# Design review: a minibinder against a Vampirovibrio FKBP-type isomerase

The target is an FKBP-type peptidyl-prolyl cis-trans isomerase from Vampirovibrio. The site combines an exposed strand edge, the largely hydrophobic surfaces on either side of it, and a pocket lined with aromatic and aliphatic side chains.

Target sequence: MVADLVSPDKVIKMNYTLTDATGNVLDSSQEEPMEYLQGHQNIIPGLENALEGLKPGDKKQVTVQPEQGYGNHNPELIFGLPLEQFGGEAPQPGMVVQLQSEEGVMMATIVKQEGEQIILDANHPLAGQVLNFEVEILGIREASPEELTHGHPHGPHGHHH

Starting binder, 75 residues: MDKFFGIWFLDDNGEIEKLTIPLNGKLFILDYEGGEFELVNEIEVTEEEKKEIEEIIKKFEEEHEELLKKWKYLR

Structure prediction before any mutation:
Amino acid sequence: MVADLVSPDKVIKMNYTLTDATGNVLDSSQEEPMEYLQGHQNIIPGLENALEGLKPGDKKQVTVQPEQGYGNHNPELIFGLPLEQFGGEAPQPGMVVQLQSEEGVMMATIVKQEGEQIILDANHPLAGQVLNFEVEILGIREASPEELTHGHPHGPHGHHH
Amino acid sequence: MDKFFGIWFLDDNGEIEKLTIPLNGKLFILDYEGGEFELVNEIEVTEEEKKEIEEIIKKFEEEHEELLKKWKYLR
């Protein structure tokens, strides 16, 4: 099969390094390249859009604004819950919790205690950040019918996380 | 009480450490230890409450992996 371009319904194998605006490394593929299914929202939209049309061996630096990444930081996702719901003892700031309700579930980070309330932040940890990627495309293959049905890659490089 | 059925406390790897469940004017506090949840505060639990807690835990298990995946970066 001819190695094609990064395009919808292809499984893309890549290396990447993600840094913030000051150059701090936030994440990288390191020694294990990742696979994702193009066109299926497996990665953030700013990155997915920027990788369209690349070929194996291509390298690209991509800057993703928050609106095309993990969203802008939304102050309305900061809220308080009564200390009593935590068993009367404040959890440590930075602890991650999952909150379950009739309306659904959400993740949040503990911010601080304010009086008899615990303040939480339900924003994604990278909300509001400009994200810098360095990417190398390592391979492109057709997705199997099963991968297309499930919307993500299968096998040792795809679904193992 | 509040709108939340439970608060799931996670470690740095996203694994459960503790669960608090407000139910019937009580707060059930469960630790996750050795692969099981154990009630650690001294409160009386009815059979109906045991079933409700089990359903809350089951719902968490069904949804947690996908929610954690969205919370993590890029993967």

Every structure and effect described here is computed, so each verdict comes from a prediction and none from an experiment.

At the start, the binder's first strand, residues 5 to 10, pairs through backbone hydrogen bonds with target V96, Q98 and Q100. The binder's helix runs across target Q98, V105 and M107, and its tail reaches the pocket around target Y16. Each step is compared with the baseline, the best design so far. Edits always refer to the binder.

## The paired strand and the pocket

Step 1, D2F+I7V+L74F, is predicted to weaken binding. In the tail, L74 sits against target Y16, M34, I43, L47 and F133. F74 keeps these contacts and reaches target M14, but loses a backbone hydrogen bond to target Y70, perhaps because the ring seats differently. On the strand, the shorter V7 gives up target Q85, while loop position 2 moves from grazing target L81 to resting on M106. No single edit can be blamed, and none is kept.

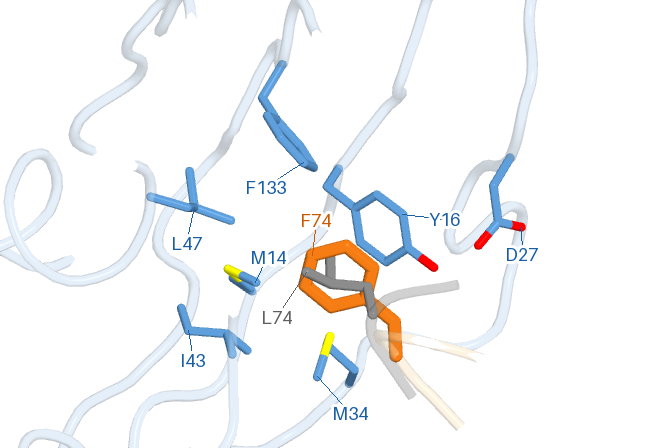
L74F among target Y16, M34, I43, L47 and F133, with the old side chain gray, the new one orange and target residues blue. Only one of the repeated predictions is pictured each time, with dashes for its possible hydrogen bonds; the text goes by what most predictions agree on, which may be fewer bonds.

With D2R+F5D in step 2, predicted affinity increases. R2 lies against target F79, where D2 only brushed target L81. At the start of the strand, D5 keeps the backbone bond to target Q100 but sheds the phenylalanine's packing on target Q100, S101 and E102, which suggests that the ring is dispensable. Binder Y73 also picks up target L26. Either edit may account for the gain, and both enter the baseline.

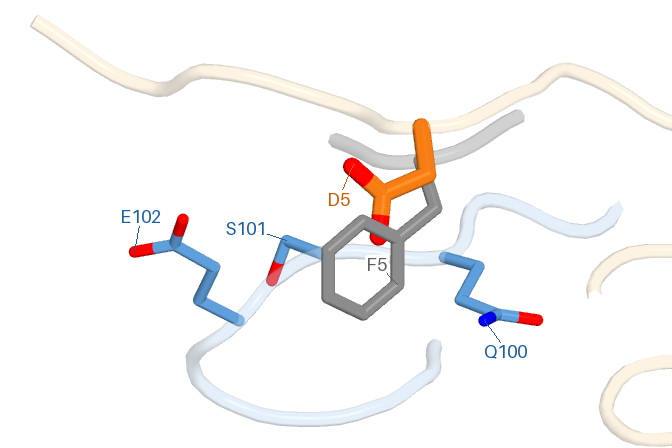
F5D beside target Q100, S101 and E102.

Step 3 makes D5N+I7G+W71Y, and predicted affinity decreases sharply. In the baseline, I7 rests on target Q85, F86, V97 and L99, and W71, at the helix tip, covers target V96, M107, A108 and the loop from A122 to P125. The variant cannot be placed reliably, so its contacts are unknown. Glycine removes a hydrophobic side chain and tends to destabilize strands, a plausible cause that these combined edits cannot confirm. The baseline stays.

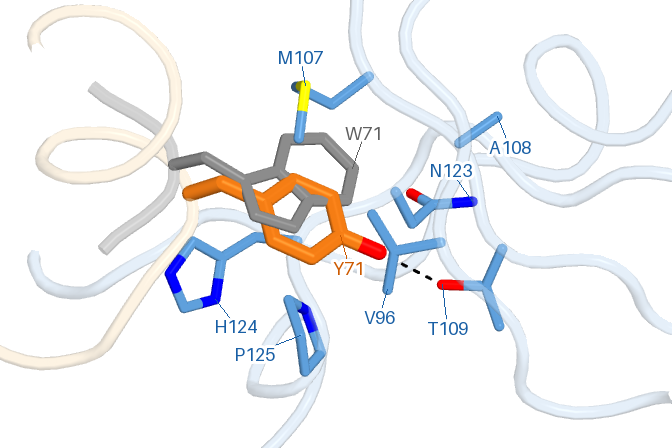
W71Y with target V96, M107, H124 and P125.

I7Y+K59L+E63I, step 4, is predicted to weaken binding greatly. Y7 still meets target Q85, F86 and L99 but loses V97, so a large ring with a hydroxyl may fit this patch poorly. On the helix, L59 scarcely reaches target Q100, which the lysine lay against, and I63 keeps the glutamate's contact with target V105. All three edits are dropped.

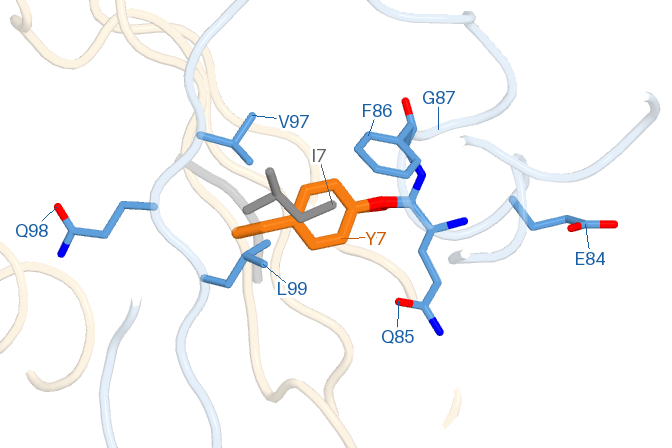
I7Y near target Q85, F86, V97 and L99.

In step 5, W71H+L74I decreases predicted affinity. H71 has no stable contact, losing both the tryptophan's broad packing and its backbone bond to target H124. I74 remains in the pocket and adds a backbone bond to target I44, but no longer reaches target L47. The extra bond apparently does not offset the lost packing, and the baseline is unchanged.

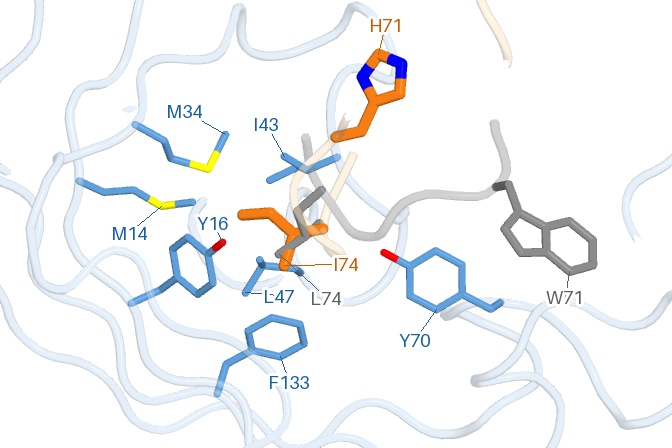
L74I and W71H, shown with target Y16, M34, I43, L47, Y70 and F133.

## The helix face and the neighboring strand

Step 6, K3R+G6K+L67I, is predicted to weaken binding. On the helix, I67 keeps target V105 and M107 but loses Q98. K6 retains the backbone bond to target Q100 and adds side-chain contact there, while R3 stays peripheral. Elsewhere, binder F4, L10 and K59 lose target L81, M107 and Q100 respectively, which suggests that the edits disturb their neighbors' fit. None is carried forward.

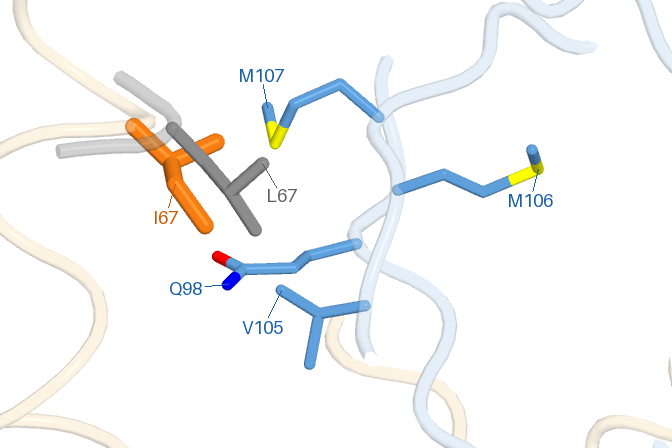
L67I beside target Q98, V105, M106 and M107.

For K59I+W71H in step 7, predicted affinity decreases. I59 contacts target Q100 as the lysine did. H71 holds target V96, M107 and P125 and the backbone bond to H124, but loses packing on A108 and A122 through H124. The smaller, more polar ring is the likelier cause, since it covers less of this surface. The pair is set aside.

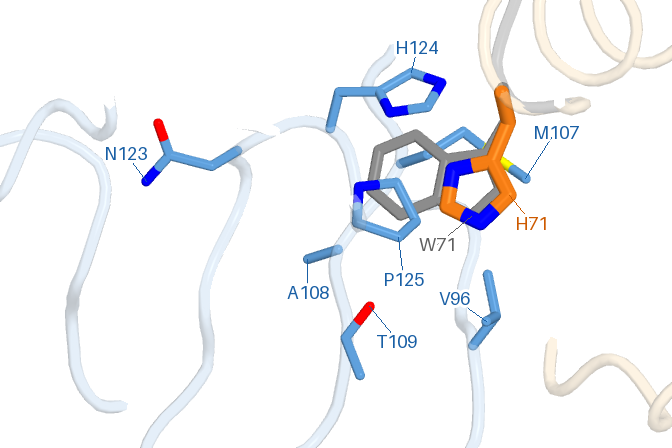
W71H against target V96, M107, A108, N123, H124 and P125.

Step 8, I7V+F9Y+F60H, leaves predicted binding about the same. Here V7 keeps all of the isoleucine's partners. Y9 stays on target F86, P91 and M95 while losing V97, and H60 hydrogen bonds to target Q98 and trades packing on Q100 for V105. These edits seem tolerable together, but the baseline does not change.

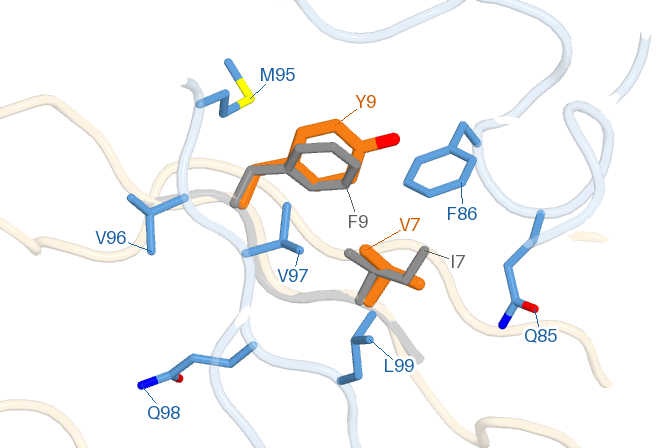
I7V and F9Y over target Q85, F86, M95, V97 and L99.

After K3R+F60S in step 9, predicted affinity is essentially unchanged. F60 lay against target Q98 and Q100, whereas S60 meets them through hydrogen bonds alone. Glutamine amides can both donate and accept such bonds, so polar contact may substitute for the ring. R3 only grazes target S101, and neither edit is adopted.

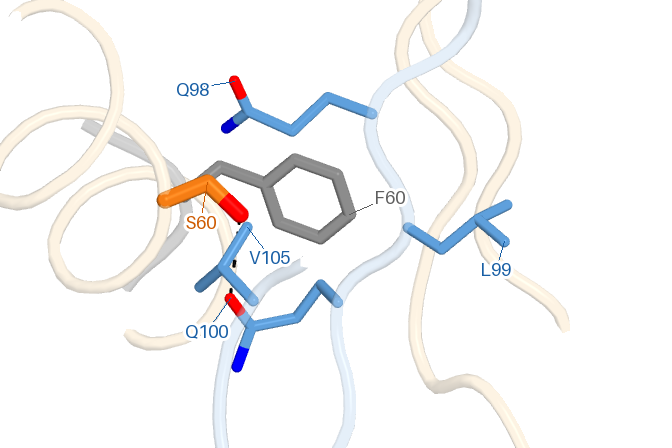
F60S near target Q98, Q100 and V105.

Step 10 introduces F4W+I7F, which is predicted to weaken binding. In the loop before the strand, W4 loses target F79 and gains M106. F7 gains target L81 but loses V97, as Y7 did, and binder T20 loses its hydrogen bond to the backbone of target Q85. Two enlarged side chains near target L81 and L99 may crowd this surface. The baseline stands.

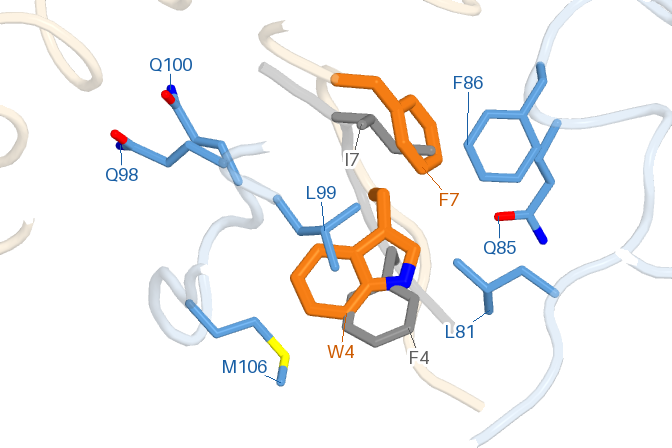
F4W and I7F with target L81, Q85, F86, L99 and M106.

With G6Y+K69N, step 11, predicted affinity decreases. Y6 keeps the backbone bond to target Q100 and lays its ring there, but binder F4 loses target Q100 and S101, and binder L74 loses target L47. N69 gives up only a faint helix contact with target H160. As in step 6, a side chain at position 6 may displace F4. Both edits are discarded.

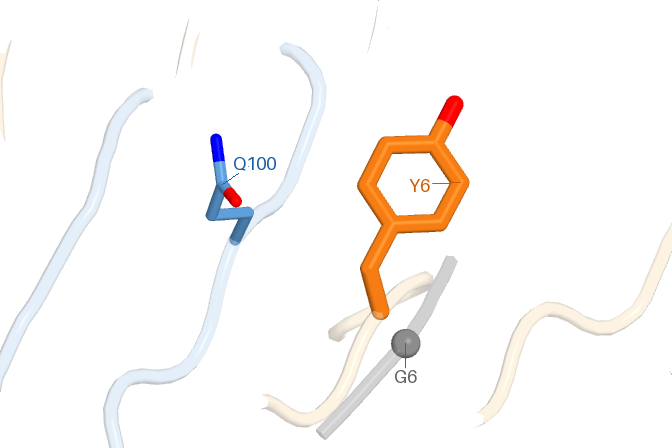
G6Y beside target Q100.

F60N+E63Q in step 12 has no clear effect on predicted binding. N60 replaces the ring's packing with a side-chain hydrogen bond to target Q98, and Q63 stays on target V105. Binder L67 loses target Q98, and binder L74 loses its bond to target Y70. Neither the ring at 60 nor the charge at 63 appears essential, though the baseline retains both.

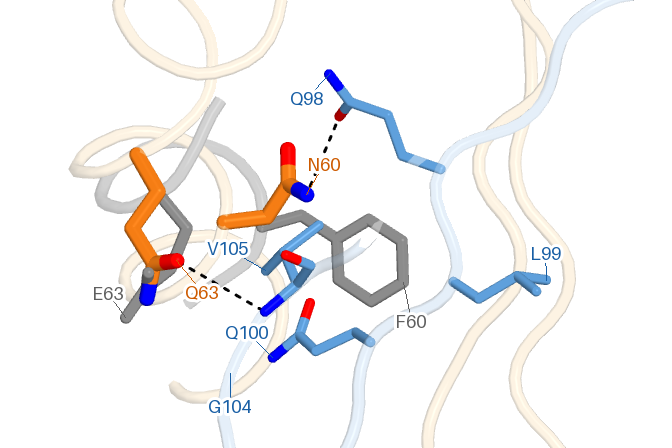
F60N and E63Q facing target Q98, Q100 and V105.

Step 13 combines F60Q+L67W+W71Y, and predicted affinity holds about level. The binder shifts on the target: Y71 only skims target H124, W67 rests on M107 without the leucine's contacts to Q98 and V105, and Q60 keeps only target Q100. The contacts do not explain why so much lost packing costs so little, although the new pose may compensate. The baseline is kept.

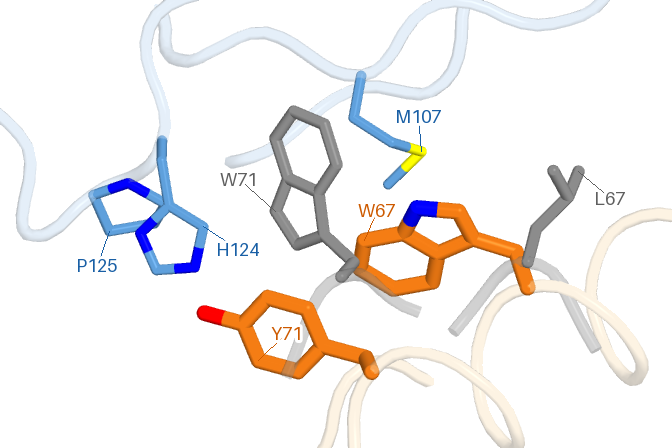
W71Y and L67W near target M107, H124 and P125, with the old binder superimposed on the new pose.

Step 14, W8F+K59I+E65D, is predicted to strengthen binding. F8 preserves the backbone bond to target Q98, but its ring lies on target Q100 where the tryptophan's lay on Q98. I59 also contacts target Q100, so strand and helix may enclose that glutamine more snugly. Position 65 has no stable target contact before or after. The contributions cannot be separated, and all three edits join the baseline.

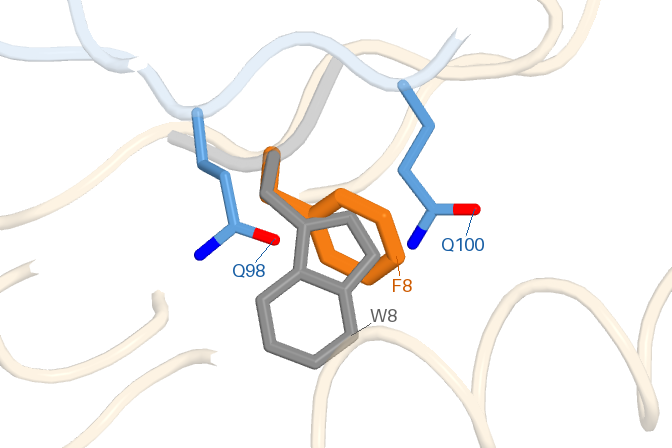
W8F beside target Q98 and Q100.

## The strand end, helix tip and tail

In step 15, L10F+W71H decreases predicted affinity. At the end of the strand, F10 keeps its backbone bond and packing with target V96 but exchanges M107 for V97 and Q98. H71 packs only against target M107 and P125. Both original residues cover target V96 and M107, so the pair probably thins a shared hydrophobic cluster. Neither edit is kept.

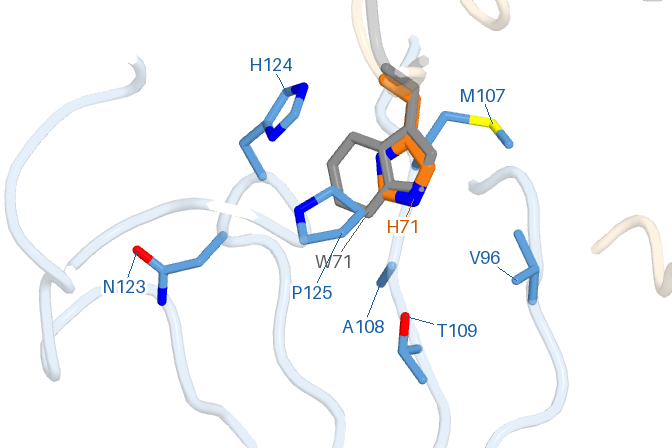
W71H with target V96, M107, H124 and P125.

L10R+L27F+R75K, step 16, is predicted to weaken binding substantially. R10 keeps the leucine's contacts and hydrogen bonds to target Q98, while binder H64 loses its own bond there. On the third strand, F27 spreads from target Q85 to F86 and G87, and binder T20 loses its bond to target Q85. At the terminus, K75 leaves target S28 and S29 for Y70 and H161. A charge beside hydrophobic residues or the displaced bonds could be responsible. The baseline remains.

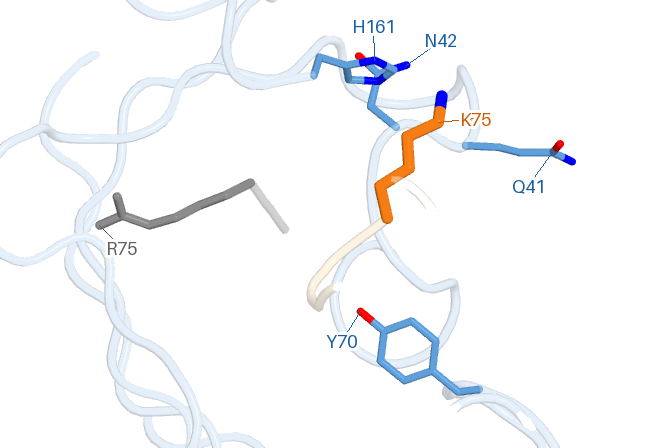
R75K near target Q41, N42, Y70 and H161, with the old binder superimposed on the new pose.

Step 17 makes I59S+K69G+K72N, and predicted affinity decreases. S59 swaps packing on target Q100 for a hydrogen bond, G69 loses the lysine's contact with target H161, and N72 stays marginal in the tail. Serine and glycine both favor helices less than the residues they replace, so a looser helix may add to the lost packing. The edits are dropped.

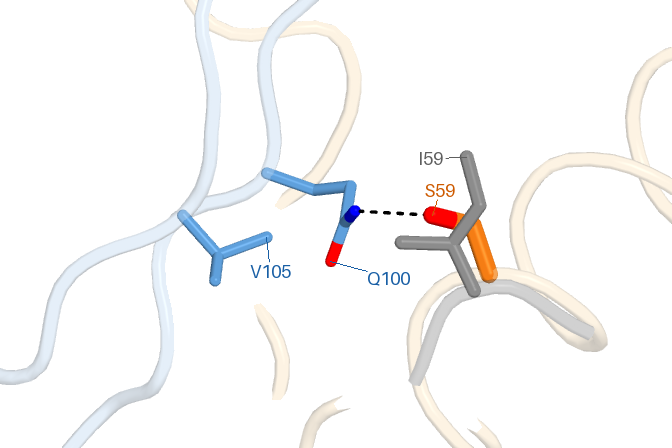
I59S near target Q100 and V105.

With D5S+L68M+L74M in step 18, predicted binding is much the same. M74 reaches all of the leucine's pocket partners and makes a backbone bond to target Y70, consistent with a flexible aliphatic chain filling the same space. S5 keeps the strand pairing and adds a bond to the backbone of target Q100, while position 68 still only brushes target M107. The baseline carries on.

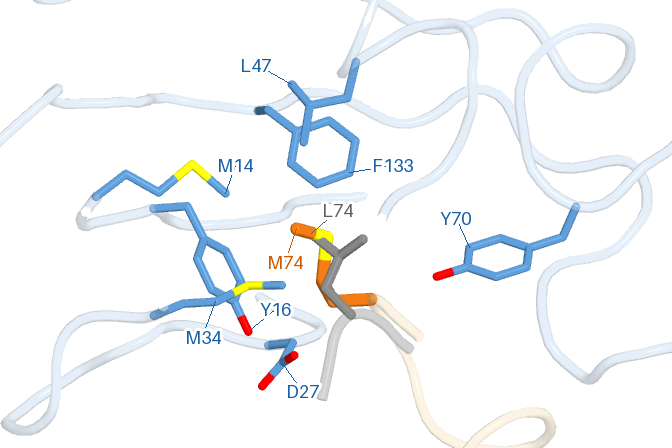
L74M among target Y16, M34, L47, Y70 and F133.

Step 19 applies W71H+L74I to the current baseline and is predicted to weaken binding. H71 keeps its backbone bond to target H124, but its packing shrinks to target M107 and P125. I74 gains a backbone bond to target Y70 and loses L47 and F133. As in step 5, poorer coverage of both surfaces is the likely reason, and the pair is not adopted.

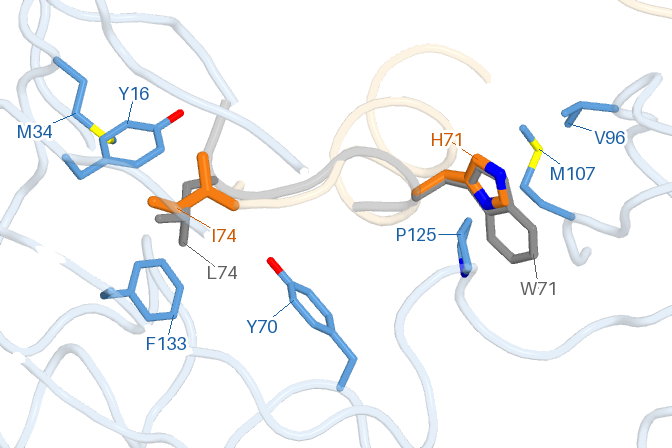
L74I and W71H with target Y16, M34, Y70, M107, P125 and F133.

## The interface as a whole

The best design comes from step 14 and carries D2R+F5D+W8F+K59I+E65D. It is predicted to bind far more strongly than the starting binder, with a confidently modelled interface.

Final sequence: MRKFDGIFFLDDNGEIEKLTIPLNGKLFILDYEGGEFELVNEIEVTEEEKKEIEEIIKIFEEEHDELLKKWKYLR

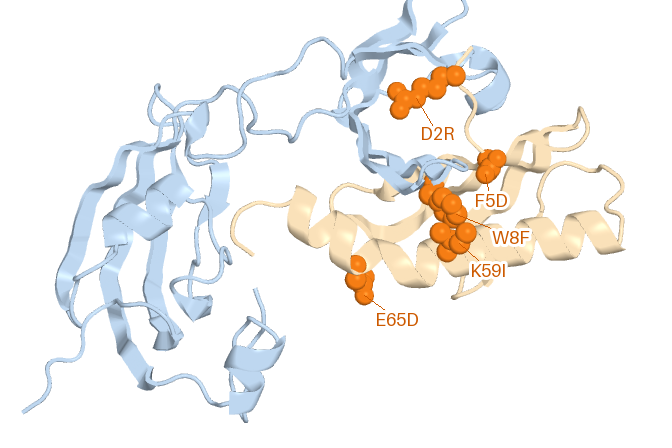
The whole final complex, with the target pale blue, the binder pale orange and side chains that differ from the start as orange spheres.

The predictions favor a binder strand paired with target V96, Q98 and Q100, supported by hydrophobic side chains: phenylalanine at binder positions 4 and 9, isoleucine or possibly valine at 7, and leucine at 10. Position 5 can be small and polar, and position 6 does best as glycine. F8 and I59 are favored together around target Q100, though their effect is never isolated. Position 60 accepts several polar residues.

At the other end, the predictions favor tryptophan at 71, spanning target V96, M107 and the loop around H124, and leucine or methionine at 74 to fill the pocket. Replacing W71 breaks even only once, alongside F60Q+L67W and a shifted pose.

The cautions all come from combined edits. The predictions disfavor designs with glycine or an aromatic ring at 7, a large side chain at 6, phenylalanine or arginine at 10, histidine at 71, or phenylalanine or isoleucine at 74. They also suggest that a new hydrogen bond is no dependable replacement for packing at these hydrophobic positions.